# Remodeling a minibinder against a DUF1801 domain-containing protein

The target was a DUF1801 domain-containing protein, with this sequence: MTDPRVEEYLAGLADLDARVLPRVQEVRSIVAELAPEAVESFSYGLVGWKLRRKPLLYVGGFARHVGLYATPSGHEAFAAELSQYKQGKGSVQLPLDRDLPTDLVRRIVAFRVEQVAGG

The starting design was a 63-residue minibinder: GRKISWKEFIRIMRRRALRRGRFDAEVIQDMVDFLEELSVENPAEIDEEDVDEEIEDLFDLFL

The predicted pose of the binder on its target:
């Protein structure tokens, strides 16, 4: 069951740079492919997912980047590849002026799925 | 619904994490840093009815 606030949030992303919404939708598509049983909801002002009632990851669109929030351990596992991006504790900024790193995003999502589901 | 500020949400989260006793000081600070980062990027306030679930989800993320 989809939280209706997700669709409202996505509609609002149209007010930002034209690249934002398609990239957020691409991340949503990756999660749907790799975690078809995950429940999508609106949490912390972001699109988020739970798998087996555990939080999986979050994504949001901003003025100059897409934010991916895959937990401290998820980001640590990909530290070398993420070192080129601005990061926080469990977050990474994927700037709009560079291509979305789709393969890296897929591998991060897959890693989080294994962590939550035990593999 | 009713809203609370990010500052109040973080204060509630920190107090609950300390009460649980399952988080050392470094992990609590990591959770605070995570929320502070979100608060800068997402100025919207927190729906009060979501507070309990969002704090529990955060605890699950950092366990």
């Amino acid at each position: 069951m989809t939280d209706p606030r997700v669709e409202e949030y996505l509609a609002g992303l149209a007010d930002l740079d034209a690249r934002v919404l398609p990239r957020v939708q691409e991340v949503r598509s990756i999660v749907a492919e790799l975690a078809p049983e995950a429940v999508e909801s609106f949490s912390y002002g972001l699109v988020g997912w739970k798998l087996r009632r555990k939080p999986l990851l979050y994504v949001g669109g901003f003025a100059r980047h897409v934010g991916l929030y895959a937990t401290p351990s998820g980001h640590e596992a990909f530290a070398a590849e993420l070192s080129q991006y601005k990061q926080g504790k469990g977050s990474v900024q994927l700037p709009l002026d560079r291509d979305l790193p789709t393969d890296l995003v897929r591998r991060i999502v897959a890693f989080r799925v294994e962590q939550v589901a035990g593999g | 619904g009713r809203k609370i500020s990010w500052k109040e949400f973080i204060r509630i989260m920190r107090r609950r994490a300390l009460r649980r006793g399952r988080f050392d000081a470094e992990v609590i600070q990591d959770m605070v840093d995570f929320l502070e980062e979100l608060s800068v990027e997402n100025p919207a306030e927190i729906d009060e009815e979501d507070v309990d679930e969002e704090i529990e989800d955060l605890f699950d993320l950092f366990l």

The site lay across several target strands and their adjoining loops. It offered aromatic surface at Y44, Y58, F62 and Y69, prolines at P55 and P72, and positive charge at R5, K50 and K89. The binder met it mainly with its second and third helices.

All structures and binding effects described here were computed, and none was tested experimentally. Each mutant carried swaps in the binder and was compared with the incumbent, the best design up to that point.

## 1. E53Q and E54Q

On helix 3, binder E53 formed a salt bridge with target K50, while E54 lay against target Y44 and hydrogen-bonded with it. Predicted binding was essentially unchanged, and the starting design stayed. Q53 only grazed the lysine, and Q54 kept its packing and backbone hydrogen bond to the tyrosine. Neither negative charge appeared essential.

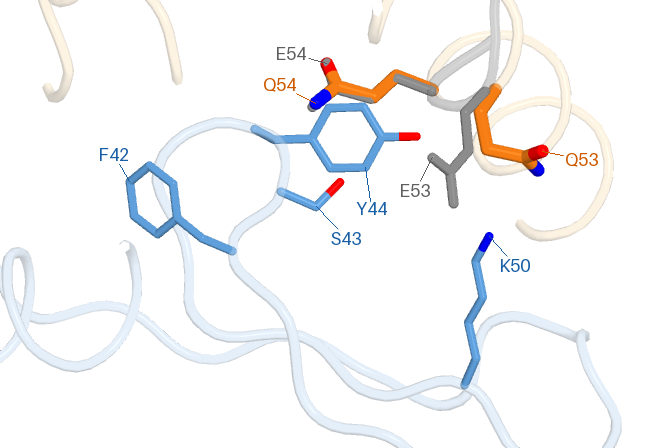
E53Q and E54Q near target Y44 and K50, with old side chains gray, new ones orange and target residues blue. Dashes in these pictures mark polar contacts in a single prediction; a bond that most other predictions lack is treated as absent in the text.

## 2. D33Y and E54V

Binder D33, on helix 2, just brushed target K89, and E54 rested on target Y44. The mutant was predicted to bind more weakly and could not be placed reliably. Valine's β-branching suits helices poorly, but either swap could have been responsible.

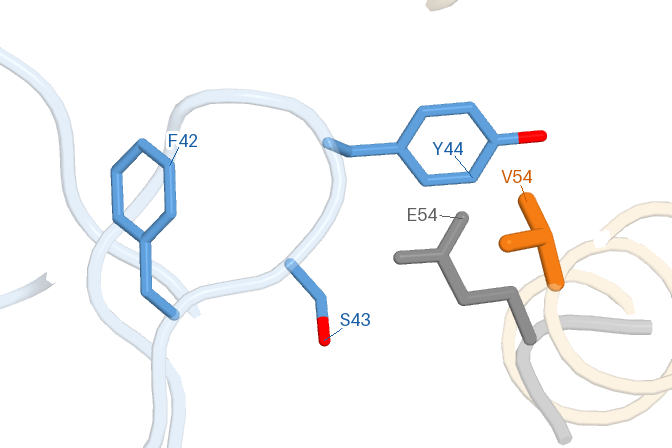
E54V beside target F42, S43 and Y44.

## 3. L38N and F62Q

Binder L38 nestled among target Y44, L46 and Y69, and binder F62 covered target P72. Weaker binding was predicted, with no dependable pose. Putting polar amides against these largely nonpolar surfaces probably sacrificed hydrophobic packing.

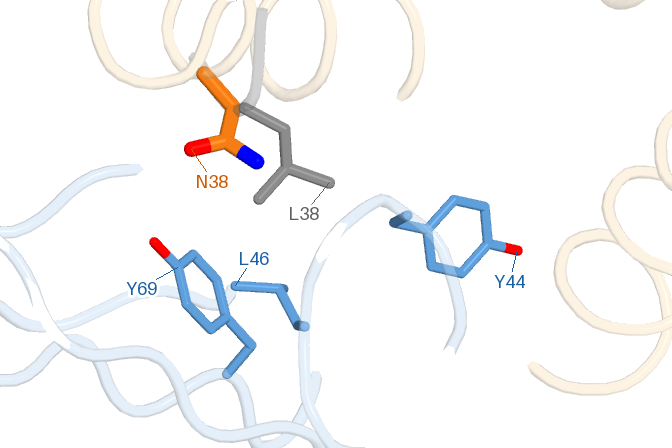
L38N, overlaid on the earlier design's pose, with target Y44, L46 and Y69.

## 4. D33P and F34T

These neighbors sat in helix 2, D33 at the fringe of target K89 and F34 against target Y69. This mutant was predicted to bind far more weakly, and its position was uncertain. Proline may have disrupted the helix, while threonine offered little to replace an aromatic ring.

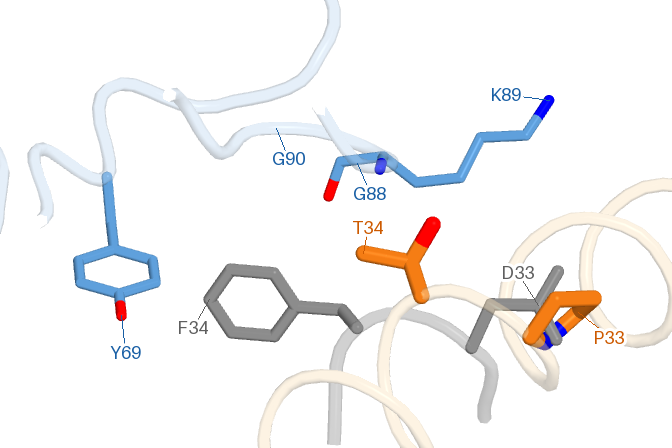
D33P and F34T, overlaid on the earlier design's pose, near target Y69, K89 and G90.

## 5. E37Q and D50W

Binder E37 hydrogen-bonded to target S91, and D50 paired with target R5. The pair was predicted to bind more weakly. No trustworthy pose emerged, so the loss of two carboxylates facing polar partners was only a plausible explanation.

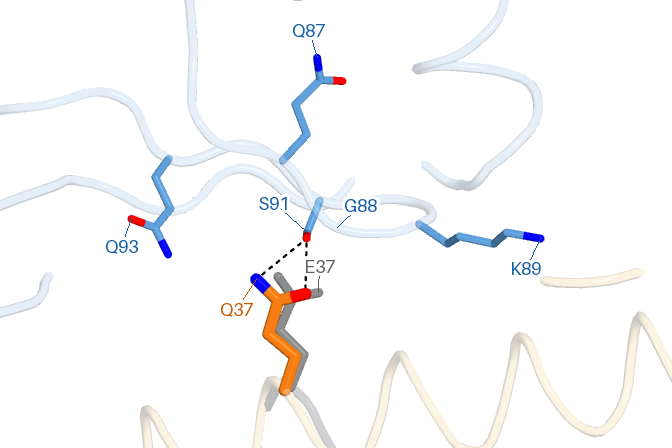
E37Q near target K89, S91 and Q93.

## 6. E41D and E54D

Binder E41 lay on target F62 and hydrogen-bonded to target Y69, while E54 engaged target Y44. Shortening both left predicted binding about level, and the incumbent stood. D41 still touched the phenylalanine, and D54 still packed on the tyrosine. Each lost a hydrogen bond, suggesting that those bonds contributed little.

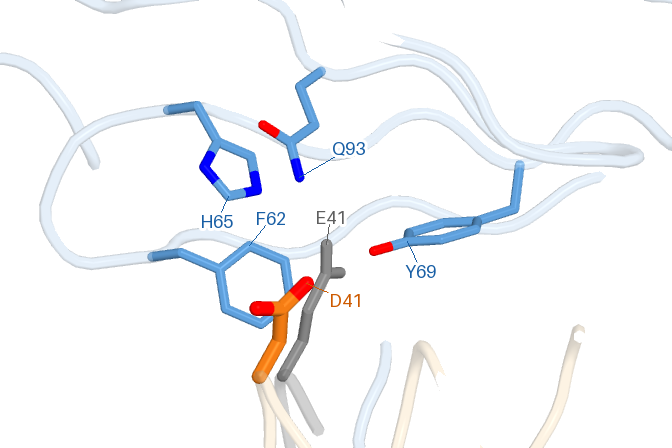
E41D among target F62, H65, Y69 and Q93.

## 7. N42V and E54W

Binder N42, in the loop after helix 2, touched target F62, and E54 lay on target Y44. The mutant was predicted to bind more tightly and became the incumbent. V42 added contact with target G45, while W54 spread over target S43 and Y44 and kept the backbone hydrogen bond. Greater nonpolar coverage of this loop probably helped, though the credit could not be divided.

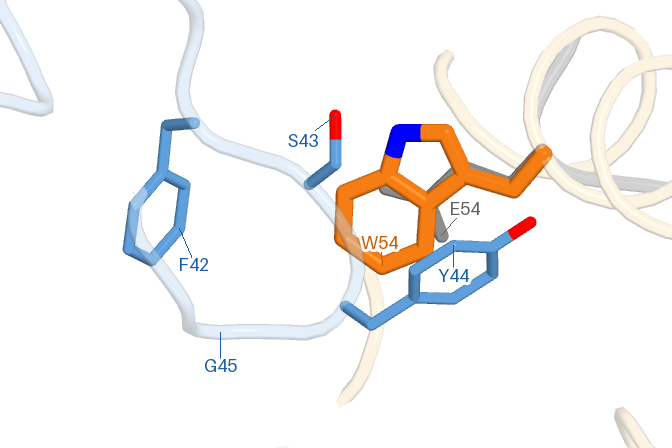
E54W alongside target F42, S43, Y44 and G45.

## 8. L58M and F62W

Binder L58 made a backbone hydrogen bond to target Y44, and binder F62 rested on target P72. The prediction hardly moved, so neither swap was kept. M58 added packing on the tyrosine and W62 stayed on the proline. Both positions seemed to tolerate another hydrophobic side chain.

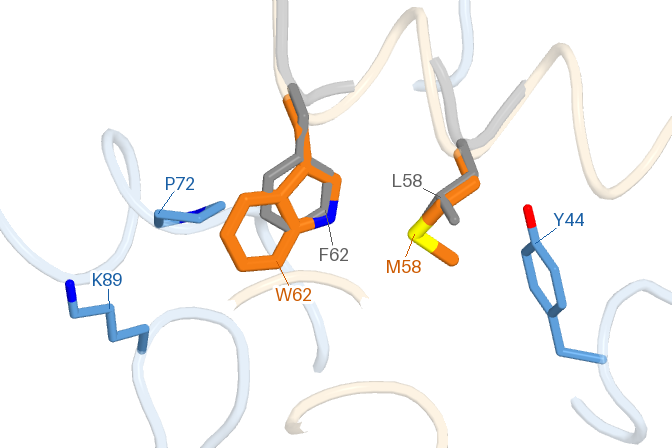
L58M and F62W with target Y44, P72 and K89.

## 9. E37D and V42K

Binder E37 reached target S91, while V42 sat against target G45 and F62. Predicted binding weakened. D37 fell short of the serine hydrogen bond, although K42 kept the packing and bonded to the glycine's backbone. Elsewhere, binder F9 left target Y44 and binder D47 lost target R5. The new bond apparently did not repay these losses.

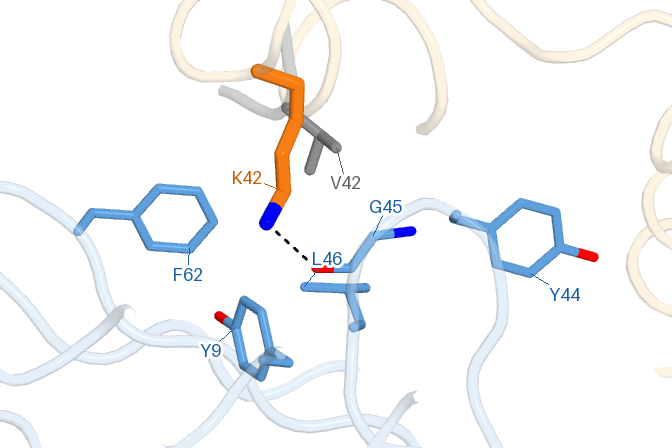
V42K near target G45, L46 and F62.

## 10. W54Y and D60E

Binder W54 covered target S43 and Y44, and D60, farther along helix 3, touched target P55. Tighter binding was predicted, and both swaps were carried forward. Y54 kept the packing and restored a hydrogen bond to the backbone of target Y44, while the longer E60 also reached target K54. Together these seemingly outweighed the loss of binder D47's salt bridge and binder L58's backbone hydrogen bond.

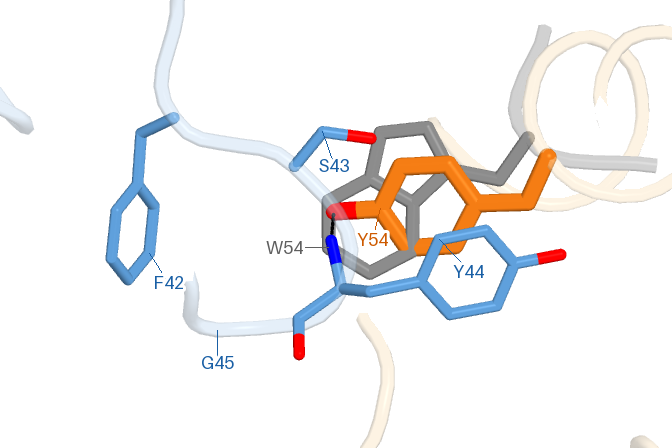
W54Y beside target F42, S43, Y44 and G45.

## 11. D50F and L61F

Binder D50 formed a salt bridge with target R5, and L61 contacted target P55, Y58 and T71. The mutant was predicted to bind about as well as the incumbent, which remained. F61 extended onto target Y69, A70 and P72, whereas F50 merely packed against the arginine. Binder L58 regained its hydrogen bond, but V42 and D57 lost some packing. Gains and losses may have canceled.

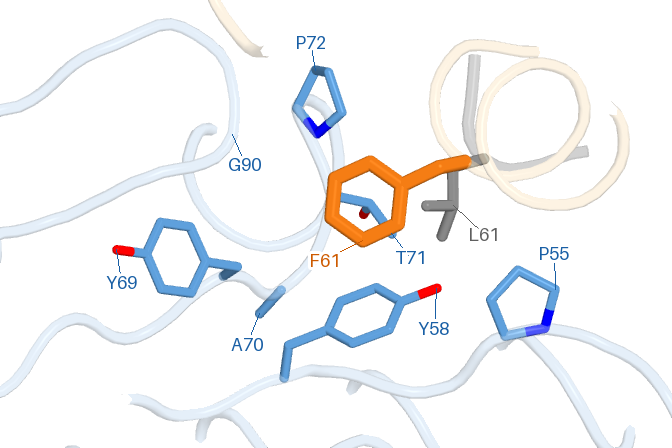
L61F among target P55, Y58, Y69, A70, T71 and P72.

## 12. L35F and E41N

Binder L35 touched target Y44. In this incumbent, E41 lay on target F62 and hydrogen-bonded to target H65, Y69 and Q93. The prediction was for much weaker binding. N41 kept only the packing, and although F35 stayed on the tyrosine, binder F9 lost it and binder L61 lost target Y58. Since aspartate had been tolerated at 41, lost charge or crowding by F35 seemed likelier than shortening alone.

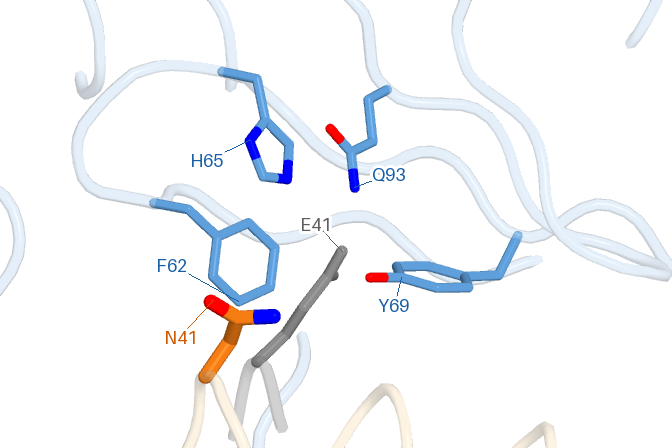
E41N with target F62, H65, Y69 and Q93.

## 13. E41Y and E53W

Binder E41 occupied the patch around target H65, Y69 and Q93, and E53 paired with target K50. With both made aromatic, the design was predicted to bind far more weakly and had no convincing pose. The salt bridge had looked dispensable in mutant 1, which pointed toward added bulk or the missing charge at 41.

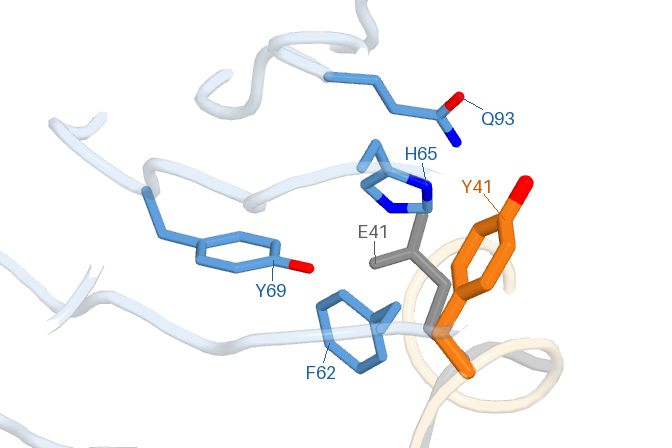
E41Y, overlaid on the earlier design's pose, near target F62, H65, Y69 and Q93.

## 14. F34W and L61F

Binder F34 leaned on target Y69, and L61 on target P55, Y58 and T71. This mutant was predicted to bind far more tightly and took over as the incumbent. W34 spanned target Y44, Y58, Y69 and G90 and hydrogen-bonded to the glycine's backbone, something phenylalanine's ring cannot do. F61 again spread to target Y69, A70 and P72, and binder L38 regained target L46.

The larger rings probably filled the central surface more completely. Mutant 11 hinted that W34 mattered most, but D50F could have masked a benefit of F61 there.

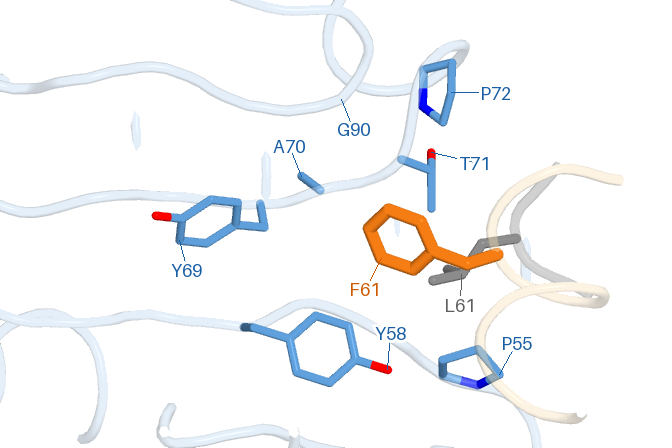
L61F against target P55, Y58, Y69, A70, T71 and P72.

## 15. E37N and L58M

Binder E37 hydrogen-bonded to target S91, and L58's backbone to target Y44. Predicted binding fell sharply. N37 held no lasting contact, and M58 packed on the tyrosine without the hydrogen bond. Methionine had been tolerated in mutant 8, so suspicion fell mainly on losing the glutamate, whose every replacement had accompanied weaker predictions.

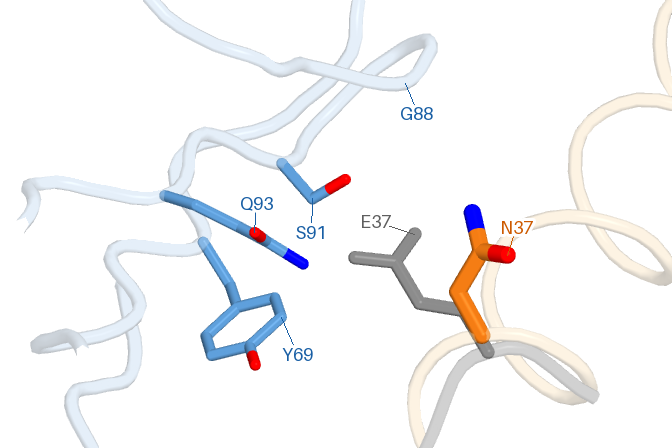
E37N near target Y69, G88, S91 and Q93.

## 16. D57R and L58A

Binder D57 paired with target K50, and L58 bonded through its backbone to target Y44. Much weaker binding was predicted, without a reliable placement. Arginine would be expected to repel the lysine, and alanine may have removed support for helix 3.

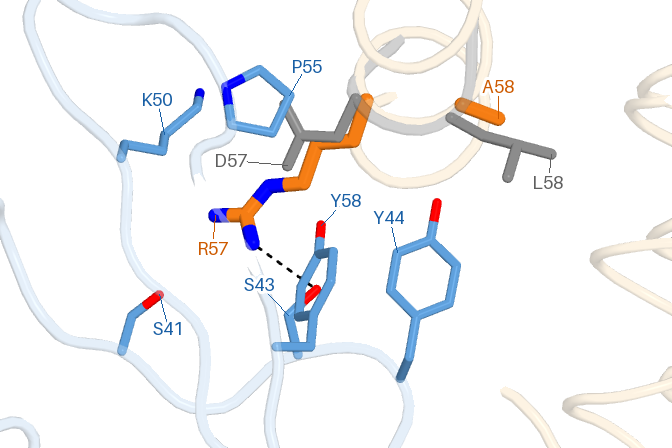
D57R and L58A near target Y44, K50, P55 and Y58.

## 17. Y54K and F61H

Binder Y54 lay along target S43 and Y44, while F61 filled the surface between target P55 and P72. The mutant was predicted to bind far more weakly, and its pose was unresolved. Lysine lacks the flat ring and histidine is smaller and more polar, so both patches probably lost nonpolar cover.

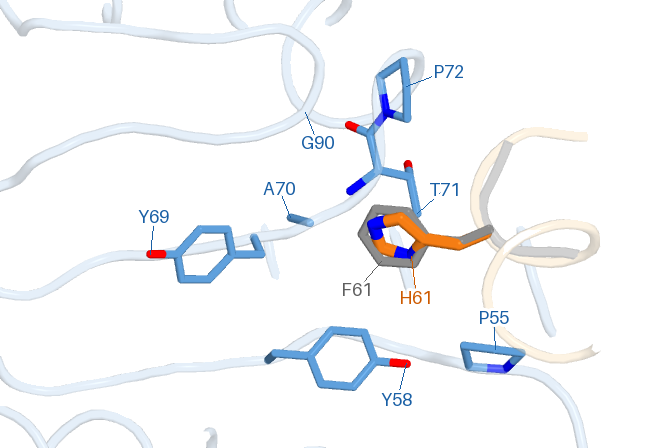
F61H among target P55, Y58, Y69, T71 and P72.

## 18. F61K and F62I

Binder F61 sat among target P55, Y58, Y69 and their neighbors, with binder F62 next to it on target P72. Predicted binding dropped steeply, and no credible complex was obtained. A charge on this hydrophobic patch was a likely cost, perhaps compounded by losing the ring over the proline.

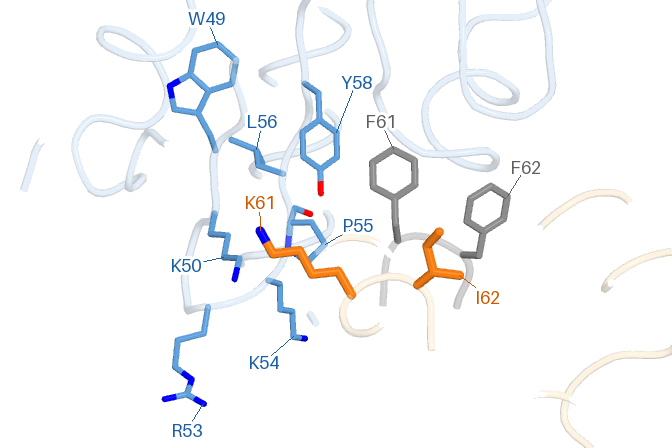
F61K and F62I, overlaid on the earlier design's pose, near target K54, P55 and Y58.

## The resulting design

Mutant 14 was the best overall, with this sequence: GRKISWKEFIRIMRRRALRRGRFDAEVIQDMVDWLEELSVEVPAEIDEEDVDEYIEDLFEFFL

It carried F34W, N42V, E54Y, D60E and L61F. Its interface was modeled with confidence, and it was predicted to bind far more tightly than the starting design.

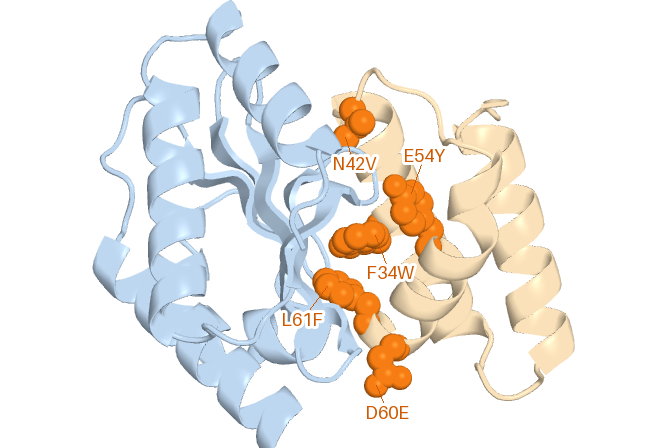
The final complex, with the target pale blue, the binder pale orange and side chains that differ from the start as orange spheres.

## What this target wants from a binder

The predictions favored an aromatic center, though paired swaps made each position's role an inference. Binder W34 bridged target Y44, Y58 and Y69 and bonded to target G90, binder F61 covered the patch between the target's prolines, and binder Y54 combined packing and hydrogen bonding at target Y44. Around these, the preferred binder residues were leucine at 35 and 38, valine at 42 and an aromatic ring at 62.

At the rim, the models favored acids on the binder: glutamate at 37 to reach target S91, a carboxylate at 41, aspartate at 57 facing target K50, and perhaps glutamate at 60 near target K54. The charge at 53 looked optional. The predictions argued against polar or charged replacements at binder 34, 38 and 61, positive charge at 54 or 57, bulky rings at 35 or 41, and proline within helix 2.